Side-chain swaps in an antibody Fv against a DUF2249 protein

The target is a DUF2249 domain-containing protein from Bacillales: MTNYAATVIVTEYPPHLKHKAIFETFKKLQPSEAMLIVNDHDPIPLRYQLDSMYENKFDWEYIEQGPDVFQIKIEKI

The starting Fv, numbered sequentially along each of its heavy and light chains, is: VH: QVQLVQSGAEVKKPGASVKVSCKAFGYTFTDDIIHWVRQAPGQGLEWVGWIIPINGNTNYAQKFQGRVTMTRDTSISTAYMELSRLRSDDTAVYYCARLGILDLNEDIWGQGTMVTVSS VL: DIQMTQSPSSVSASVGDRVTIACRASESVGTNLNWYQQRPGKAPQLLIYAASKLGSGVPSRFSGSGSGTDFTLTINSLQPEDFATYYCQQIRRPPFTFGGGTKLEIK

Predicted structure:
Amino acid sequence: MTNYAATVIVTEYPPHLKHKAIFETFKKLQPSEAMLIVNDHDPIPLRYQLDSMYENKFDWEYIEQGPDVFQIKIEKI
Amino acid sequence: QVQLVQSGAEVKKPGASVKVSCKAFGYTFTDDIIHWVRQAPGQGLEWVGWIIPINGNTNYAQKFQGRVTMTRDTSISTAYMELSRLRSDDTAVYYCARLGILDLNEDIWGQGTMVTVSS
Amino acid sequence: DIQMTQSPSSVSASVGDRVTIACRASESVGTNLNWYQQRPGKAPQLLIYAASKLGSGVPSRFSGSGSGTDFTLTINSLQPEDFATYYCQQIRRPPFTFGGGTKLEIK
């Protein structure tokens, strides 16, 4: 059973707050903690930005892969 | 209001370089990836590359690798694309565009910069 | 690189018509497929993201469908402002290649 330290339902945020909601949540995670992202599409641009900023400091795991709902576990290493 | 404003048209000789600027207004510049896309006259859209403004990391289409350099200056919310060793087939309108990290349902494009390469 | 092929390259239609445009990827892109509208002399604008979802402010007469390699843009009840060029783009992985475009002209 996976316990998430936080869940961000991205579709509940206006566009200009989505980045802040996700990255502030990620920064607050302790090592070994994970957050869940719930989105209405595959957030490929987020993956590229996280890879660039936090290479080797997180794991990305698809919990649900659409077509209507994507759930991604992001674990801080 | 959110917008991207690009530098003006350029006329260059073959072998020269051009540097196009793209200034962001109305949002936090470091939040989103900046893409560069070009369009030759009467032709389709061609992806050139991206820059991630928060750290300056880039990804270029292989066709441009070695000739294109993308940079930014976060203090003035501006991205740059420089293309070197220009050829006549680099004549195009060059666009910068912002796509949201998670919400691709909203895009912002610059007005385009015409670059003409002729002898 | 993922090649994107659009068809037709142009289509003539009248106001009120239904128009369908196809886009094919050389390998699966899942639903990582956008559609753009470009009016003459203007920058492109997003119409459809994630293959089927409407971009911000886009009228409901536009719809997208497909996944994997085969995608369709449909315009129901064509309006005068819809006469433009339409591009698909895959965003599965760089380079984020575009289709060759489909020019929609007034009949």

All structures and binding changes are computational predictions, and none has been confirmed by measurement.

The first mutant carries heavy D32S in CDR-H1, where the aspartate only grazes target Q49. Introducing the swap is predicted to raise binding, and this mutant becomes the best design so far. The serine makes no lasting contact, but the heavy T30 backbone gains a hydrogen bond to target Q49, and heavy L99 settles against target P45. Removing a charge with no partner on the target may let the surrounding loops sit better.

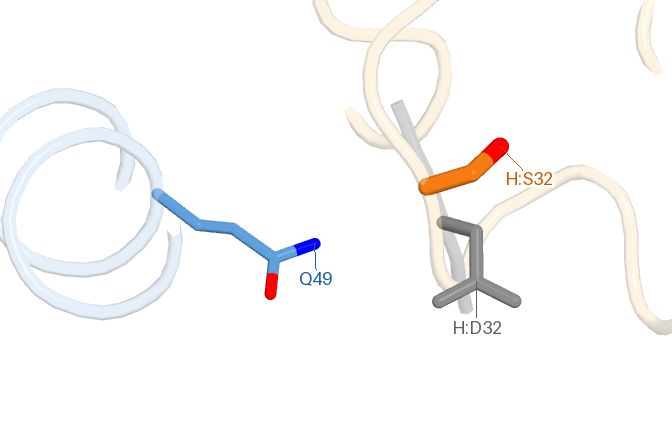
Heavy D32S is shown with target Q49, with the old side chain in gray, the new one in orange and the target in blue. These views use one predicted model apiece and draw its polar contacts as dashes; the text goes by what most predictions agree on, which may be fewer bonds.

Light P94A replaces a CDR-L3 proline that rests against target Y48. In the model, the swap appears strongly detrimental to binding and is not kept. The alanine hardly reaches Y48, the Fv shifts, and heavy N55 loses a hydrogen bond to target S52. The proline probably supplies both a surface for the aromatic ring and a restraint on loop shape.

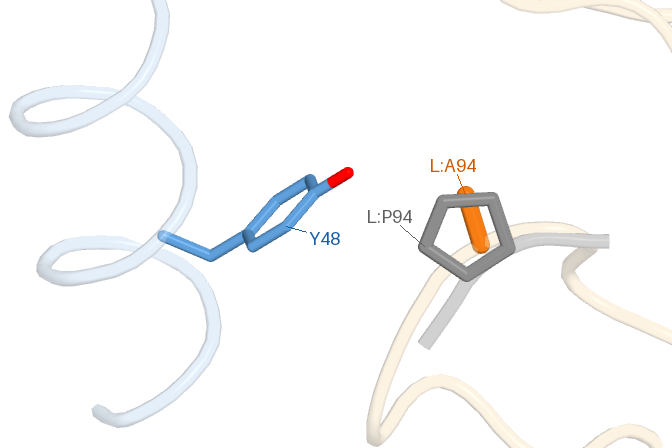
Light P94A is shown with target Y48, with the old binder laid onto the new pose.

Heavy I101Y changes a CDR-H3 isoleucine nestled among target H19, P45, L46 and Q49. The prediction, in short, is little change in binding, so the isoleucine stays. The tyrosine still lies against H19 and P45 and hydrogen bonds to Q49, and a backbone hydrogen bond to target H41 appears, but contact with L46 is lost. The polar gains may simply offset the lost packing.

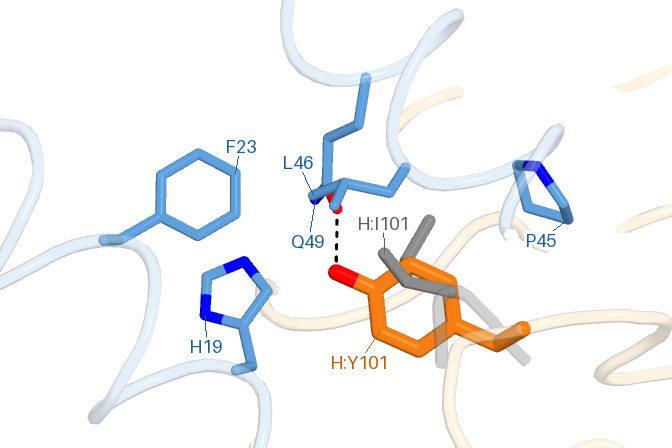
Heavy I101Y is shown with target H19, F23, P45, L46 and Q49.

Heavy L104A shortens a CDR-H3 leucine that leans on target H41. When the swap is modeled, the complex is destabilized, and the leucine is retained. The alanine only brushes H41, while heavy L99 loses target P45 and heavy I101 loses target H19 and Q49. The leucine thus seems to support the fit of the whole loop.

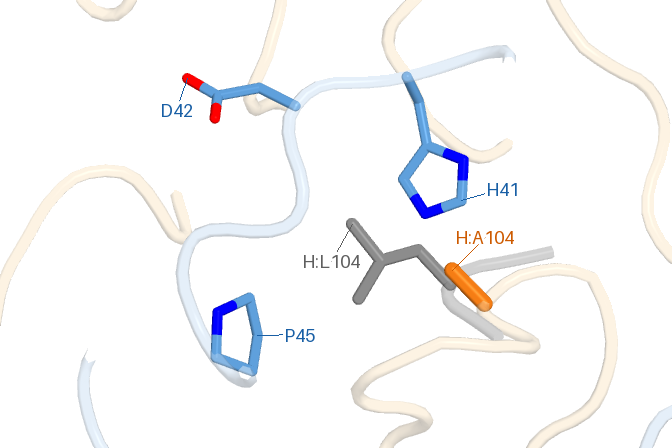
Heavy L104A is shown with target H41, D42 and P45.

Heavy D31N + heavy D103L removes two negative charges. Heavy D31, in CDR-H1, touches and hydrogen bonds to target H19, while heavy D103, in CDR-H3, meets target P15 and forms a salt bridge with target K18. Introduced into the best design so far, the pair produces a large predicted loss in binding and is dropped. The mutant cannot be placed reliably, so its contacts are unknown. Leucine cannot form the salt bridge, which is a plausible cause, but neither swap is tested alone.

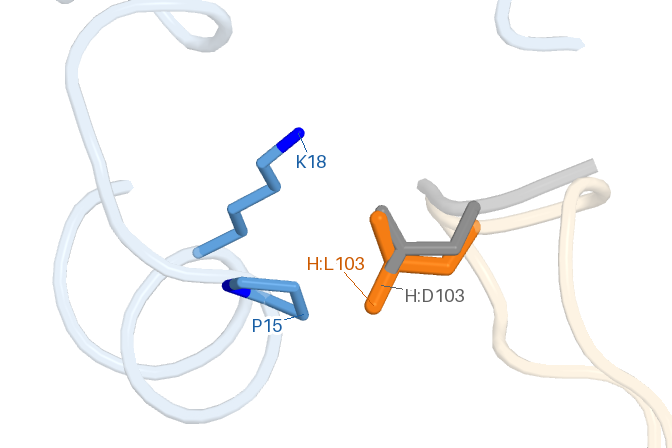
Heavy D103L is shown with target P15 and K18.

Light R93G removes a CDR-L3 side chain at a position whose backbone hydrogen bonds to target Y48. Evaluated against the target, the mutant shows a loss in predicted affinity and is set aside. The glycine loses that bond, and heavy D31 loses its hydrogen bond to target H19. Glycine's flexibility probably loosens the backbone that holds Y48.

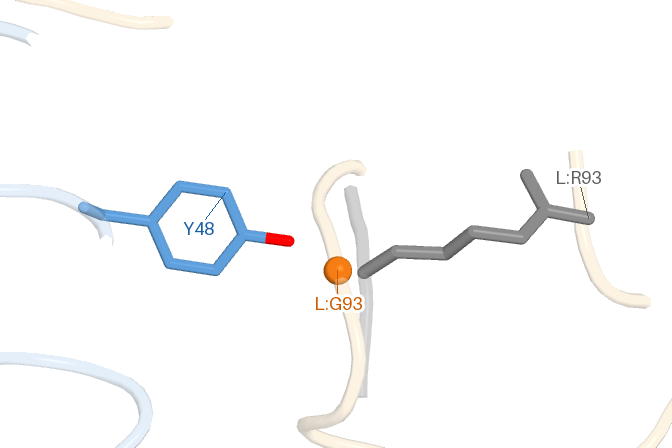
Light R93G is shown with target Y48.

Heavy N55M + light K53Y alters CDR-H2 and CDR-L2. The asparagine hydrogen bonds to the side chain and backbone of target S52. The lysine bonds to the target D40 backbone, lies along target H41 and forms a salt bridge with target D68. Introducing both swaps is expected to lower binding sharply, and neither is kept. No dependable pose emerges. Methionine cannot match the amide's hydrogen bonding and tyrosine lacks the positive charge, so either could be responsible.

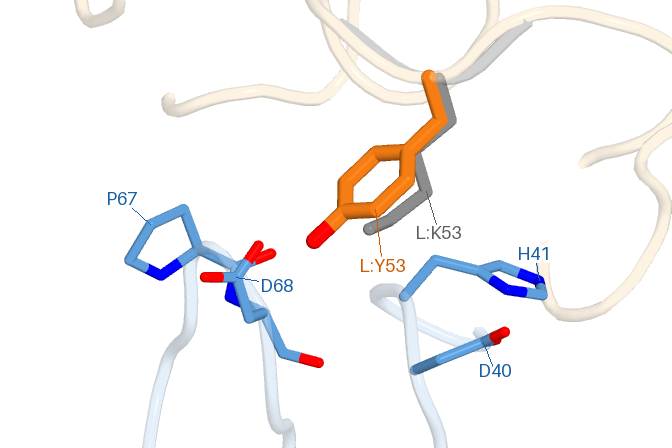
Light K53Y is shown with target D40, H41, P67 and D68, with the mutant laid onto the earlier design's pose.

Heavy D31L + light A50F replaces the aspartate bonded to target H19 and a CDR-L2 alanine that sits against target H41. The pair appears highly detrimental to predicted binding and is discarded. The model settles on no clear arrangement of the complex. Leucine gives up the side-chain hydrogen bond and phenylalanine may crowd H41, but the two effects cannot be separated.

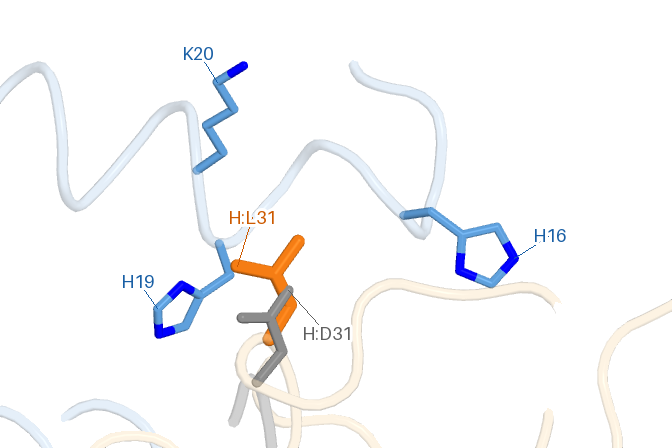
Heavy D31L is shown with target H16, H19 and K20.

Heavy L104I + light Y49N changes two residues that touch target H41, one in CDR-H3 and one in the light framework. In brief, the model points to worse binding, and the pair is not adopted. The pose moves, leaving the isoleucine faintly touching target P15, K18 and H19 and the asparagine without a steady partner. As with heavy L104A, weaker packing around H41 is a likely cause, though either swap could drive it.

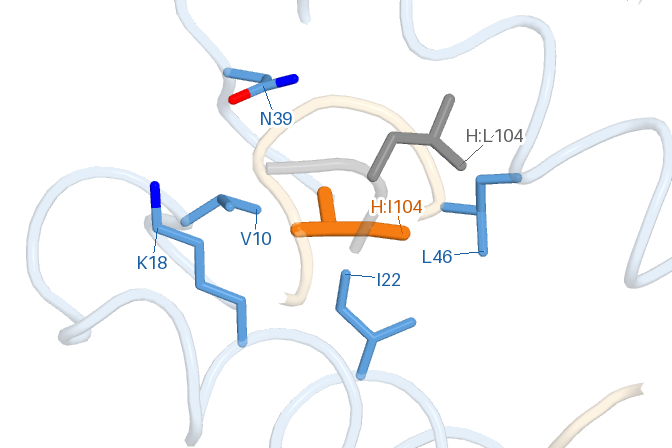
Heavy L104I is shown with target V10, K18, I22, N39 and L46, with the old binder laid onto the new pose.

Light F96Y adds a hydroxyl to a CDR-L3 ring that contacts target Y48. When this swap is modeled, the complex is greatly destabilized, so it is rejected. No trustworthy pose is available to explain the loss. One possibility is that the site has neither room nor a hydrogen-bond partner for the hydroxyl.

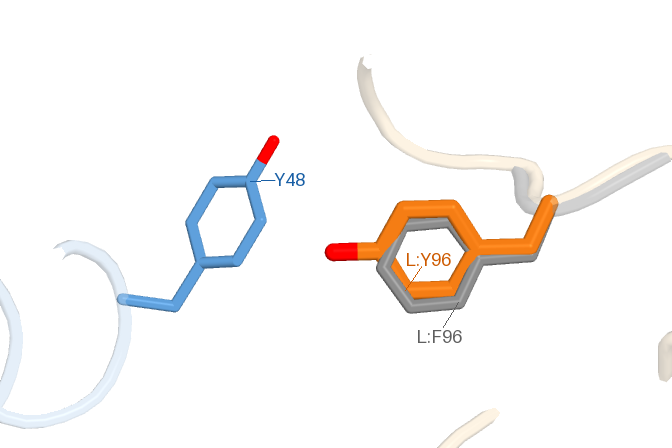
Light F96Y is shown with target Y48, with the mutant laid onto the earlier design's pose.

Heavy I33W enlarges a CDR-H1 residue resting on target P45. Placed in the best design so far, it produces a loss in computed binding and is not carried forward. The tryptophan reaches target Y48 as well as P45, but heavy L99 leaves P45 and the salt bridge from heavy D103 to target K18 breaks. The bulky ring seems to gain its contact at the expense of CDR-H3.

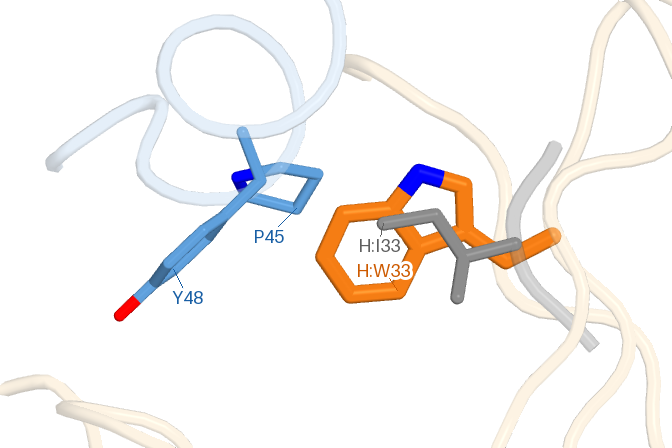
Heavy I33W is shown with target P45 and Y48.

Light R92I changes another CDR-L3 residue whose backbone hydrogen bonds to target Y48. Assessed against the target, the mutant shows essentially no change in predicted affinity, and the arginine stays. The isoleucine makes the same backbone bond, which suggests that the arginine side chain contributes little.

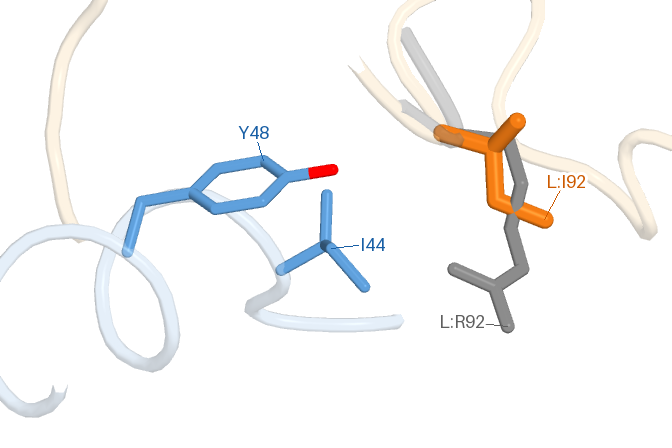
Light R92I is shown with target I44 and Y48.

Heavy I52H replaces a CDR-H2 isoleucine in glancing contact with target Y48, Q49 and S52. Introducing it is predicted to lower binding greatly, and it is not kept. The histidine hydrogen bonds to Q49 and presses against target Q49, S52 and M53, yet heavy W50 comes away from Y48, and hydrogen bonds from heavy T30 and D31 are lost. The new contacts apparently do not repay those they displace.

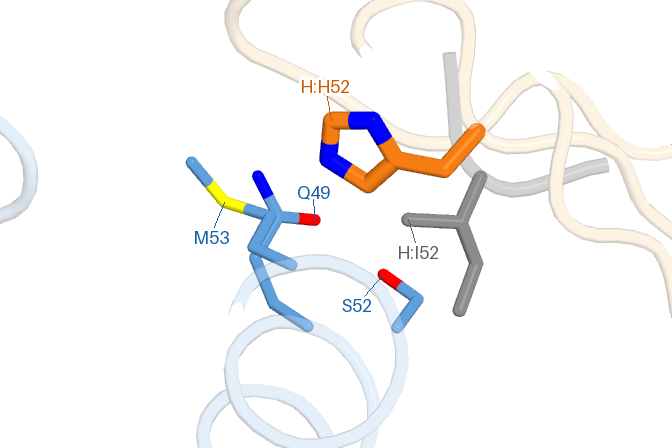
Heavy I52H is shown with target Q49, S52 and M53, with the old binder laid onto the new pose.

Light R93K + light F96L alters two CDR-L3 partners of target Y48, the first bonded through its backbone and the second touching through its ring. The pair appears beneficial to predicted binding and joins heavy D32S in the best design so far. The lysine keeps the backbone bond that glycine lost, while the leucine only skims Y48. These contacts do not explain the gain, and neither swap can be credited alone. A smaller nonpolar residue at light 96 may ease the fit, which would agree with the loss predicted for tyrosine.

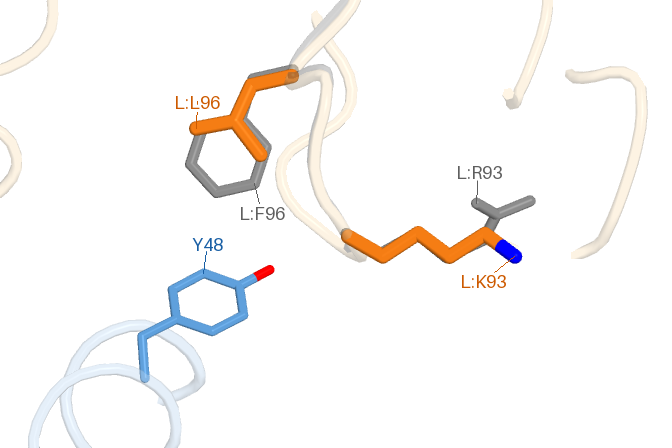
Light R93K + light F96L is shown with target Y48.

Heavy I52H + light R92F replaces the isoleucine, which now rests on target S52, and the arginine whose backbone bonds to target Y48. Put briefly, binding is predicted to be worse, and the pair is dropped. The histidine contacts Y48 and S52 and the phenylalanine keeps the backbone bond, so the contacts offer no clear reason. Its earlier result alone makes the histidine the likelier cause, though a cost from the phenylalanine is not excluded.

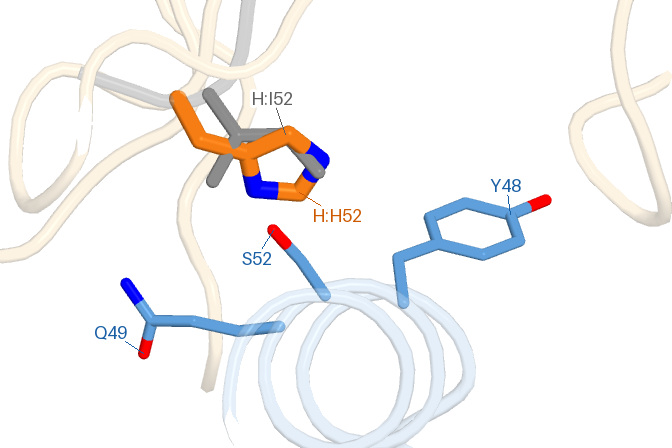
Heavy I52H is shown with target Y48, Q49 and S52.

The best design overall carries heavy D32S + light R93K + light F96L. It is predicted to bind far better than the starting Fv, with moderate confidence in the modeled interface. Its sequence is: VH: QVQLVQSGAEVKKPGASVKVSCKAFGYTFTDSIIHWVRQAPGQGLEWVGWIIPINGNTNYAQKFQGRVTMTRDTSISTAYMELSRLRSDDTAVYYCARLGILDLNEDIWGQGTMVTVSS VL: DIQMTQSPSSVSASVGDRVTIACRASESVGTNLNWYQQRPGKAPQLLIYAASKLGSGVPSRFSGSGSGTDFTLTINSLQPEDFATYYCQQIRKPPLTFGGGTKLEIK

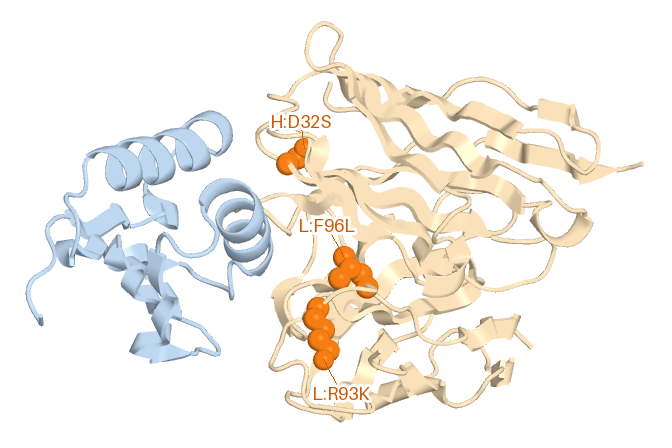
The final complex is shown with the target in pale blue, the binder in pale orange and the side chains that differ from the start as orange spheres.

The predictions favor a binder that surrounds target Y48 with heavy I33, heavy W50 and light P94 and offers it backbone hydrogen bonds from light 91 to 93. Light 92 accepts arginine or isoleucine, and lysine at light 93 does well together with leucine at light 96. In CDR-H3, the nonpolar heavy L99, I101 and L102 cover the patch around target P45 and L46, with tyrosine tolerated at heavy 101. Target H41 is best served by the large side chains of heavy L104 and light Y49.

Around this core, the predictions favor serine over aspartate at heavy 32. They also support keeping the polar pairs of heavy D31 with target H19, heavy N55 with target S52, heavy D103 with target K18 and light K53 with target D68, although that evidence comes only from double swaps. They disfavor glycine at light 93, alanine at light 94 or heavy 104, and tyrosine at light 96. They also disfavor tryptophan at heavy 33 and histidine at heavy 52, where a ring adds local contacts yet lowers predicted binding.